Client: My target is a NUDIX hydrolase domain-containing protein from the Rhizobium/Agrobacterium group: MLANDNKSPSGDLAREIAQAGAICYRRADDGRLEVLMVGSRRNGRWGVPKGHLAAGESSDLTASRESFEEAGVIGSVDRAVFGSFTYRKDSTPHRYHVAVHLLEVTGISDDYPEKTIRKKAWFPLDAAVTEASQPGLRALMVKLANSMRVPSF

My starting design is a 71-residue minibinder: MASPVDFLSRDRLRRYLRAAERLLEEYRERRERIERGGEPSPADRRYLARAARAERYLRELIAEARELLAQ

This is the structural model for those sequences.
Amino acid sequence: MLANDNKSPSGDLAREIAQAGAICYRRADDGRLEVLMVGSRRNGRWGVPKGHLAAGESSDLTASRESFEEAGVIGSVDRAVFGSFTYRKDSTPHRYHVAVHLLEVTGISDDYPEKTIRKKAWFPLDAAVTEASQPGLRALMVKLANSMRVPSF
Amino acid sequence: MASPVDFLSRDRLRRYLRAAERLLEEYRERRERIERGGEPSPADRRYLARAARAERYLRELIAEARELLAQ
């Protein structure tokens, strides 16, 4: 399932706003996966770096760009959409559809645009499942956990 | 000075540099497209302001990574 197929019933006033974001992951020294999460600007609730697609920008490029801008992440973004989720804000009729890409972190820059605006933290993947504020994002963290359980190297 | 740890760090540093260079190029390409389009819209102006800051950070980290790889 790559997109939410249930749109707002009030179509004339509601718009679906396209966004993209990334689950930024690394392997810890003990081999377990960790995910870098960011706090939202408004209430600090944990999520992933995400934002609006710029004109002509594909969702993987948006996800990579937002991961750098919001968290200093540099890495290899998967071109395939891993999954998606939708959320709403009480203040608007709009629905936000977030295409989520996997991003393997290569490094974290110490300086980046939103360094002083957003908190960030590494979570073990099983903790990220619990801490992600959006239900659809939690489902994607579960999906990742299940897909990464296969061990041998 | 070279060791197995340095070799592993250098391979990781090369991947980091490539990723940063690709991201910087994406910013440059988008800026050029906007500039070719004439007077930028309010949304384009907001993007360009954010992008200019991000590009400065990227140029600095790319220069540092290249210097380290030259050692």

Where do they meet?

Consultant: Two binder helices cover a hydrophobic patch around the target's Phe68 and Ile74, bordered by its charged Glu57, Arg65, Glu66 and Glu69. Every structure and binding outcome here comes from computation, not experiment.

Client: What do Ala20→Arg, Arg53→Glu and Leu61→Ile do to the binder?

Consultant: The original residues touch target Ile74, Pro113 and Phe68, respectively. This variant underperforms badly in silico and cannot be placed reliably. Arginine may crowd Ile74, but no mutation is isolated.

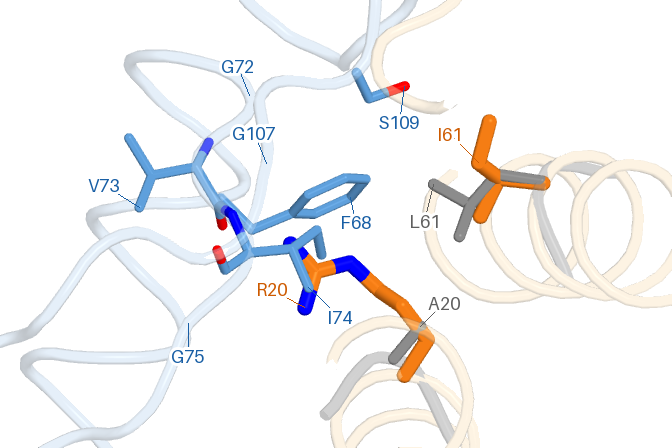
Ala20→Arg and Leu61→Ile overlaid on the earlier pose near target Phe68 and Ile74, with old side chains gray, new ones orange and target residues blue. Throughout, dashed lines are the polar contacts of just the one model drawn; the description keeps to bonds found in a majority of the models.

Client: And Tyr16→Glu with Ala54→Ile?

Consultant: Tyr16 lies against target Ile74, Thr106 and Gly107, and binder Ala54 against target Phe68. Binding is far less likely, by the model, and no dependable arrangement emerges. Losing the ring or overfilling the alanine's space could be responsible.

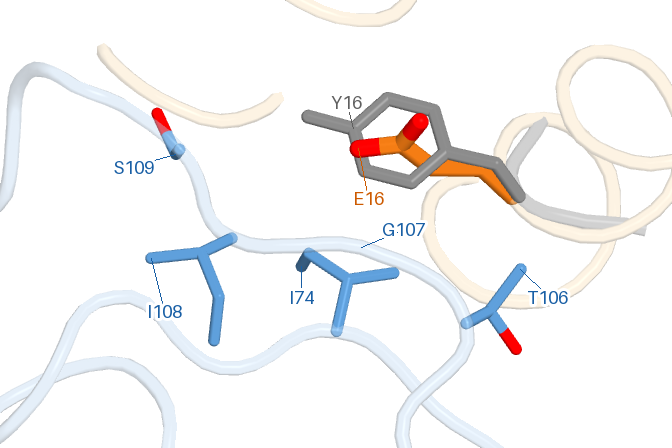
Tyr16→Glu overlaid on the earlier pose near target Ile74 and Thr106.

Client: What about Leu23→Tyr, Arg50→Glu and Ala54→Gly?

Consultant: Leu23 contacts target Arg65 and, like binder Ala54, Phe68; Arg50 forms salt bridges with target Glu66 and Glu69. A much weaker binder is expected. It docks differently, with Tyr23 at target Gly107 and Ile108, perhaps because the target's glutamates repel Glu50.

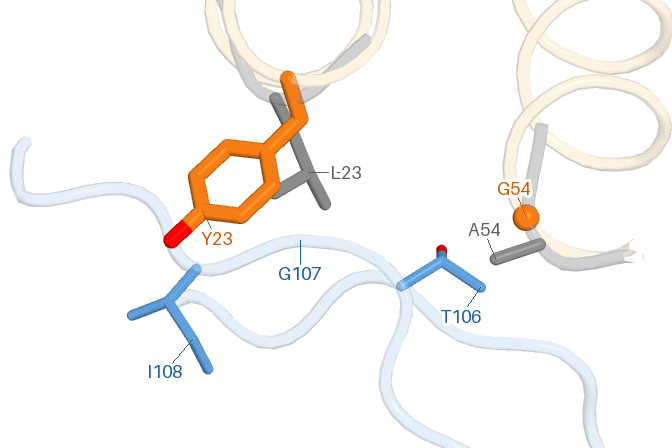
Leu23→Tyr and Ala54→Gly near target Thr106 and Ile108, with the old binder overlaid on the new pose.

Client: How do Pro4→Ser and Arg30→Gly fare?

Consultant: Pro4 has no lasting contact, while Arg30 pairs with target Glu57. The variant outperforms the start in silico and becomes the baseline. Neither new residue engages the target, and Arg53 loses its hydrogen bond to the backbone of target Pro113, so contacts don't explain the gain.

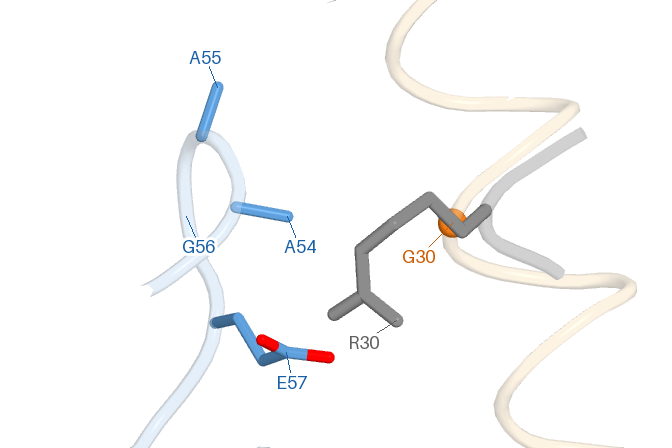
Arg30→Gly near target Glu57.

Client: Leu8→Ala with Arg53→Tyr?

Consultant: Leu8 is off the interface, and Arg53 now only grazes target Pro113. By the model, this variant is less likely to bind. Neither replacement holds a contact, and Arg50 loses its bridge to target Glu66, but the cause is unclear.

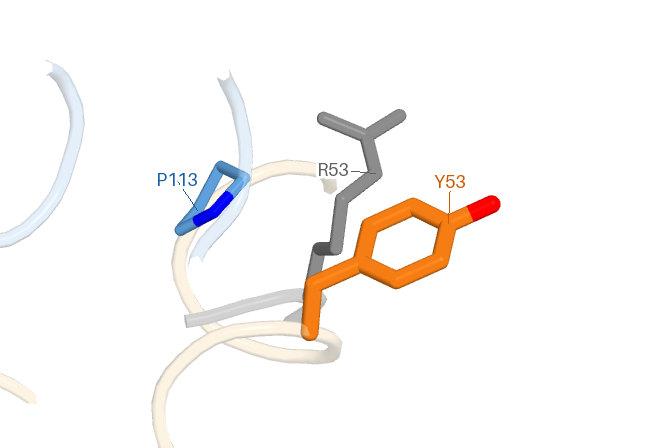
Arg53→Tyr near target Pro113.

Client: What happens with Arg50→Ile and Ala54→Asn?

Consultant: In this baseline, Arg50 pairs with target Glu66, Glu69 and Glu114, and binder Ala54 meets target Phe68. Predicted binding is much weaker. Ile50 only brushes Glu69, while Asn54 sets a polar amide against Phe68's ring; either could be costly.

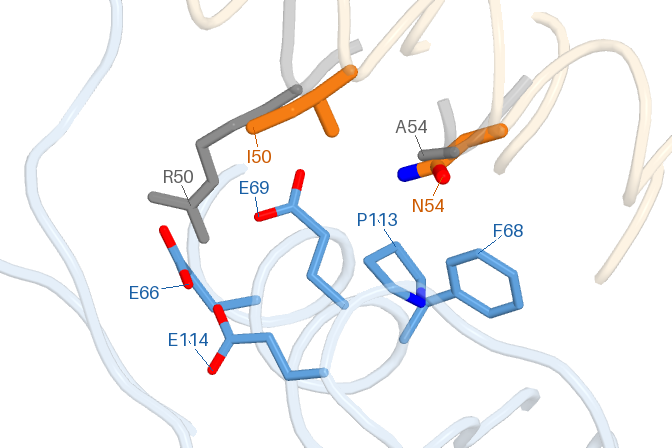
Arg50→Ile and Ala54→Asn near target Phe68 and Glu69.

Client: And Tyr57→Phe with Leu58→Lys?

Consultant: Both originals touch target Phe68, and Tyr57 also lines the target loop from Asp111 to Pro113. The pair underperforms severely in silico, leaving the docking uncertain. I suspect lysine, since burying a charge is expensive.

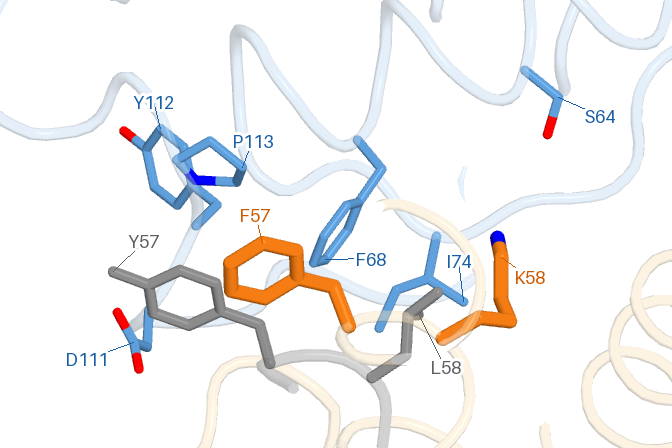
Tyr57→Phe and Leu58→Lys near target Phe68 and Tyr112.

Client: How about Tyr16→Phe and Tyr57→Glu?

Consultant: These tyrosines cover target Ile74 and Phe68, respectively. The model makes binding far less likely and finds no convincing placement. Glutamate is the likelier culprit, replacing an aromatic surface with a charge.

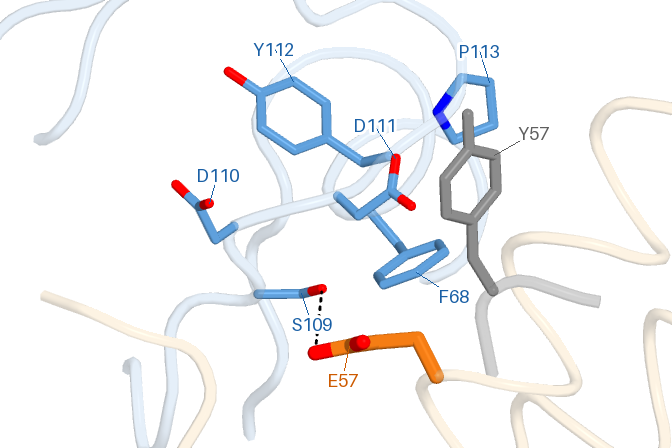
Tyr57→Glu near target Phe68 and Asp111.

Client: And Tyr16→Phe with Met1→Pro?

Consultant: Met1 makes no stable contact, and Tyr16 meets target Ile74, Thr106 and Gly107. The variant roughly matches the baseline in silico and isn't kept. Phe16 retains those neighbors, suggesting that the hydroxyl is dispensable and that Tyr57→Glu explains the previous loss.

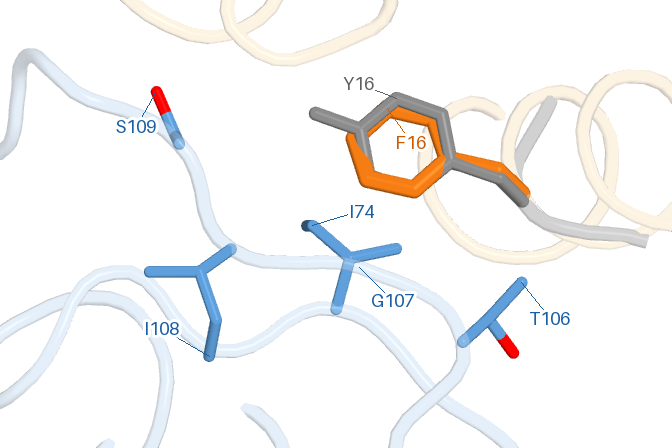
Tyr16→Phe near target Ile74 and Gly107.

Client: What do Gly30→Val and Leu61→Val do?

Consultant: Gly30 has no steady partner, and binder Leu61 touches target Phe68. This is expected to be a stronger binder, and both mutations carry forward. Val30 reaches target Ala54 and Glu57, Val61 meets target Ile74, and Arg53 regains its hydrogen bond. Better nonpolar packing at either position could explain it.

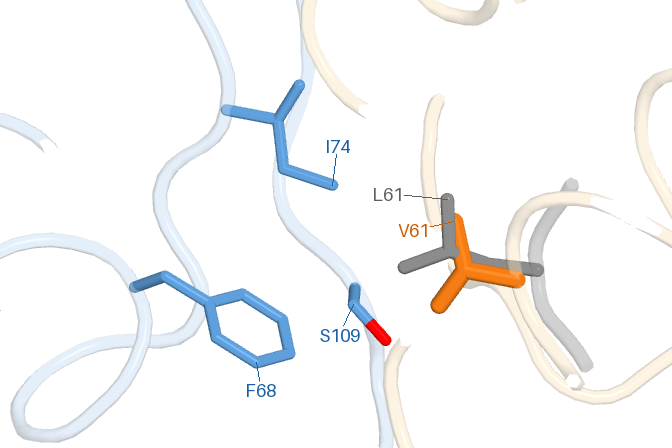
Leu61→Val near target Phe68 and Ile74.

Client: Arg15→Val, Tyr16→Phe and Tyr47→Phe?

Consultant: Arg15 skims target Thr106, Tyr16 covers target Ile74, and Tyr47 rests on target Ala54 and Arg65. Predicted binding is essentially unchanged, so the baseline stays. Val15 settles against Thr106 and both rings keep their partners, apparently needing no hydroxyl.

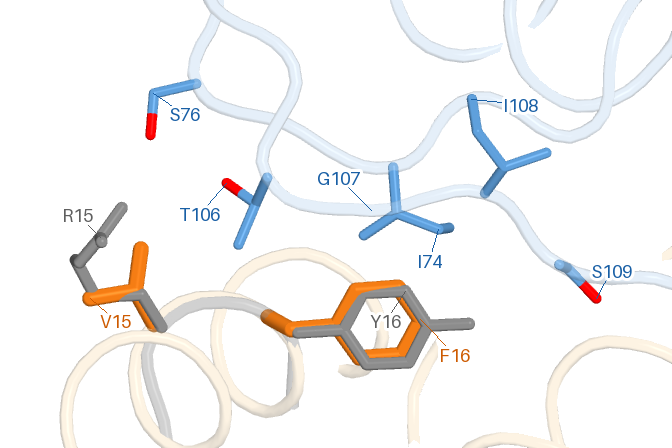
Arg15→Val and Tyr16→Phe near target Ile74 and Thr106.

Client: And Ala2→Gly with Tyr47→Phe?

Consultant: Ala2 just reaches target Asp110, while Tyr47 contacts target Ala54 and Arg65. The model finds binding about as likely, and neither mutation is retained. Gly2 loses touch and Phe47 preserves the packing, again suggesting the ring suffices.

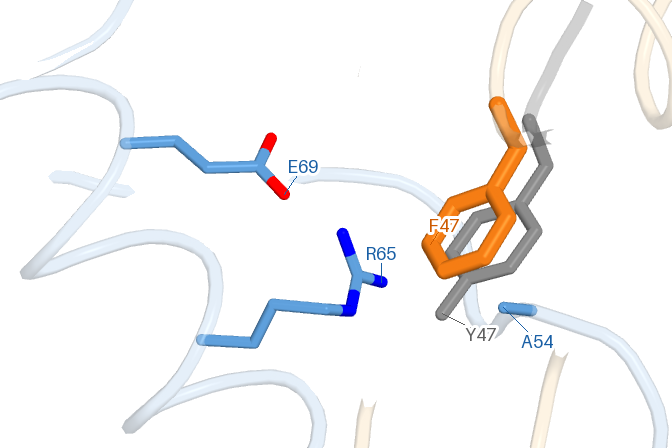
Tyr47→Phe near target Ala54 and Arg65.

Client: What about Val5→Asp and Leu23→Val?

Consultant: Val5 lightly contacts target Thr106, Ile108 and Ser109; Leu23 sits among target Ser64, Arg65 and Phe68. In silico, the variant underperforms by a wide margin. The binder shifts, taking Val23 to target Ile74 and Gly107. Valine may be too short for leucine's place.

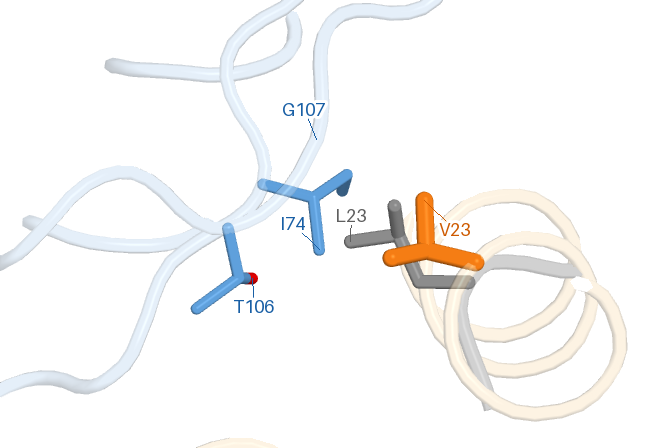
Leu23→Val near target Ile74 and Gly107, with the old binder overlaid on the new pose.

Client: Val5→Ile with Tyr47→Arg?

Consultant: Val5 is peripheral, whereas Tyr47 leans on target Ala54 and Arg65. Expect a much weaker binder. Ile5 has no lasting contact and Arg47 scarcely reaches target Ala54, plausibly repelled by target Arg65.

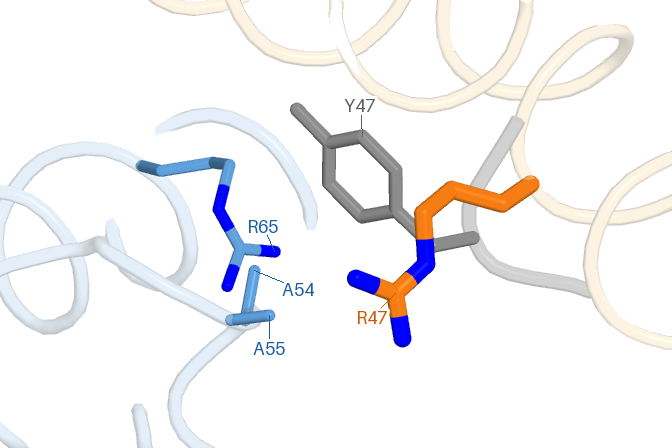
Tyr47→Arg near target Ala54 and Arg65.

Client: How do Arg22→Leu and Arg50→Asn compare?

Consultant: Arg22 has no regular partner; Arg50 bridges to target Glu66 and Glu69 but sits near target Arg65. The variant performs about equally in silico and isn't adopted. Leu22 stays free and Asn50 merely grazes target Pro113. The bridges seem dispensable, perhaps because repulsion from Arg65 offsets them.

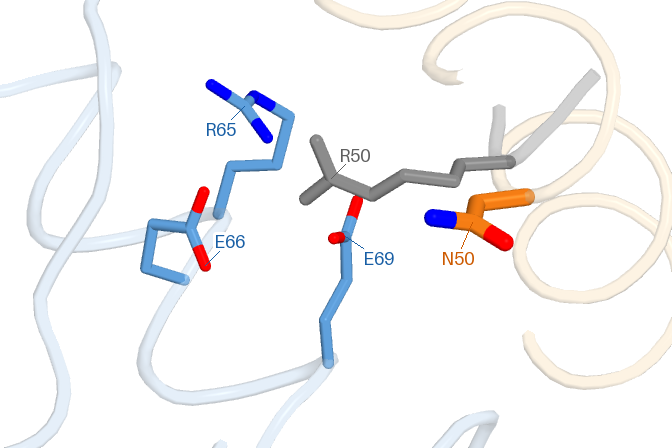
Arg50→Asn near target Arg65, Glu66 and Glu69.

Client: And Arg50→Asn with Leu58→Arg?

Consultant: Arg50 has those same bridges, and Leu58 touches target Phe68. Binding becomes far less likely, by the model. The binder shifts: Arg58 hydrogen-bonds to target Ser64, and Asn50 meets target Glu69 and Pro113. Since Asn50 is tolerated in the previous variant, position 58 probably needs to stay hydrophobic.

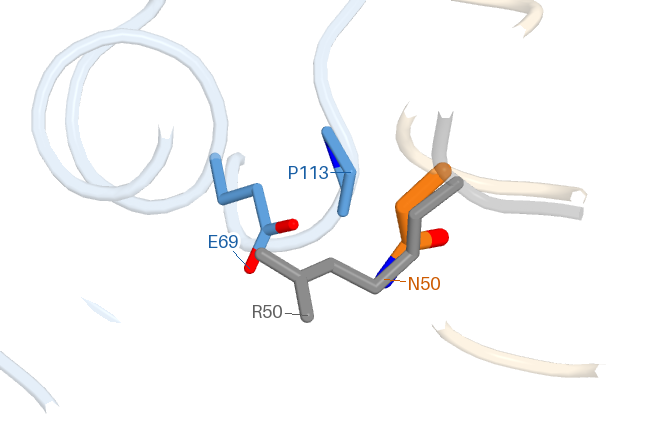
Arg50→Asn near target Glu69 and Pro113, with the old binder overlaid on the new pose.

Client: What of Tyr16→His and Tyr27→Trp?

Consultant: Tyr16 covers target Ile74; Tyr27 lies along target Arg65 and hydrogen-bonds to target Glu69. This variant greatly underperforms in silico. His16 keeps its packing and adds a hydrogen bond to target Thr106, while Trp27 reaches target Phe68 but loses the Glu69 bond. That loss, tryptophan's bulk or histidine's polarity may be to blame.

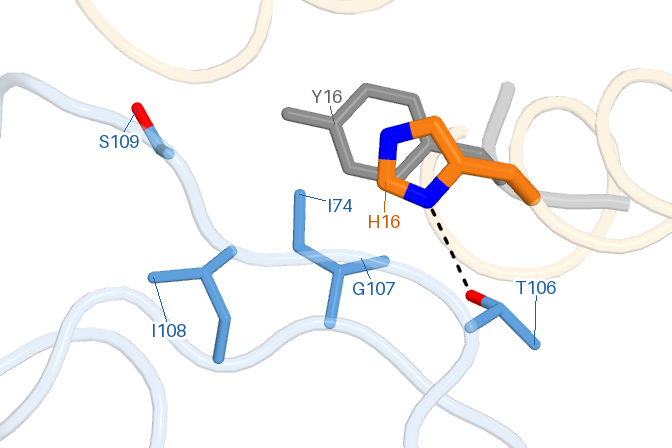
Tyr16→His near target Ile74 and Thr106.

Client: Ser4→Lys with Tyr57→Phe?

Consultant: Ser4 brushes target Ile108 and Asp110; Tyr57 spans target Phe68 and Asp111 to Pro113. Expected binding holds level, and the baseline stands. Lys4 disengages, but Phe57 keeps the ring's contacts, which points to Lys58 as the trouble in their earlier pairing.

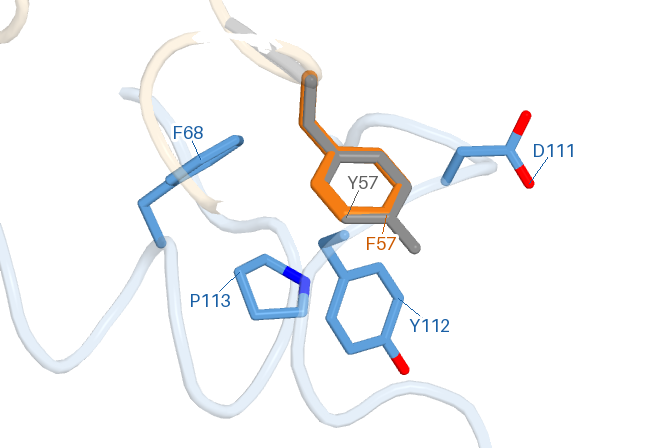
Tyr57→Phe near target Phe68 and Tyr112.

Client: And Asp6→Ala, Tyr16→Phe and Glu26→Asn?

Consultant: Asp6 has no stable contact, Tyr16 covers target Ile74, and Glu26 touches target Leu61 and the like-charged Glu57. The variant outperforms in silico, becoming the baseline. Ala6 stays free, Phe16 packs as before, and Asn26 hydrogen-bonds to target Glu57. With Phe16 looking neutral elsewhere, relieved repulsion is the likely reason, though Asp6→Ala may contribute.

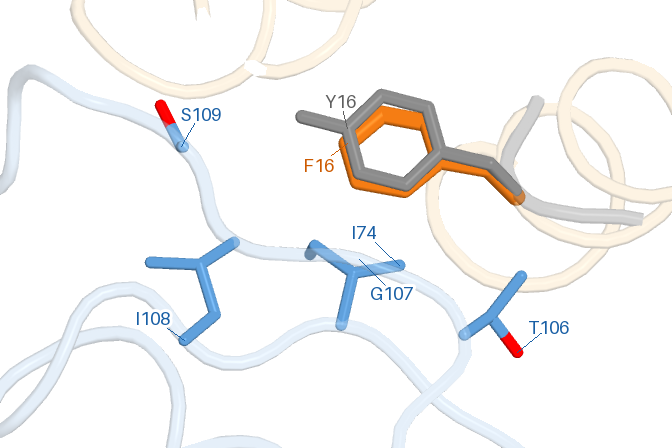
Tyr16→Phe near target Ile74 and Thr106.

Client: Which design is best overall?

Consultant: That one, which is expected to be a far stronger binder than the start: MASSVAFLSRDRLRRFLRAAERLLENYREVRERIERGGEPSPADRRYLARAARAERYLREVIAEARELLAQ

It carries Pro4→Ser, Asp6→Ala, Tyr16→Phe, Glu26→Asn, Arg30→Val and Leu61→Val, and its interface is confidently predicted.

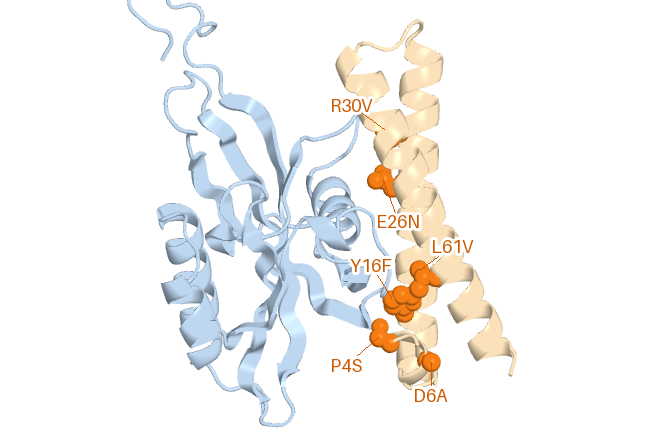
The final complex, with the target pale blue, the binder pale orange and side chains differing from the start as orange spheres.

Client: So what does this target want?

Consultant: The predictions favor a hydrophobic face over target Phe68 and Ile74: tyrosine or phenylalanine at binder positions 16 and 57, leucine at 23 and 58, and probably small residues at 20 and 54. Beside target Arg65, they favor keeping binder Tyr27 and an aromatic ring at 47. Neutral Asn26 and Val30 appear to suit the edge at target Glu57, while the salt bridges of binder Arg50 look optional.

They disfavor charges at binder positions 16, 20, 57 and 58, and like charges facing each other at the rim. Because the mutations come in groups, these single-position preferences remain inferences.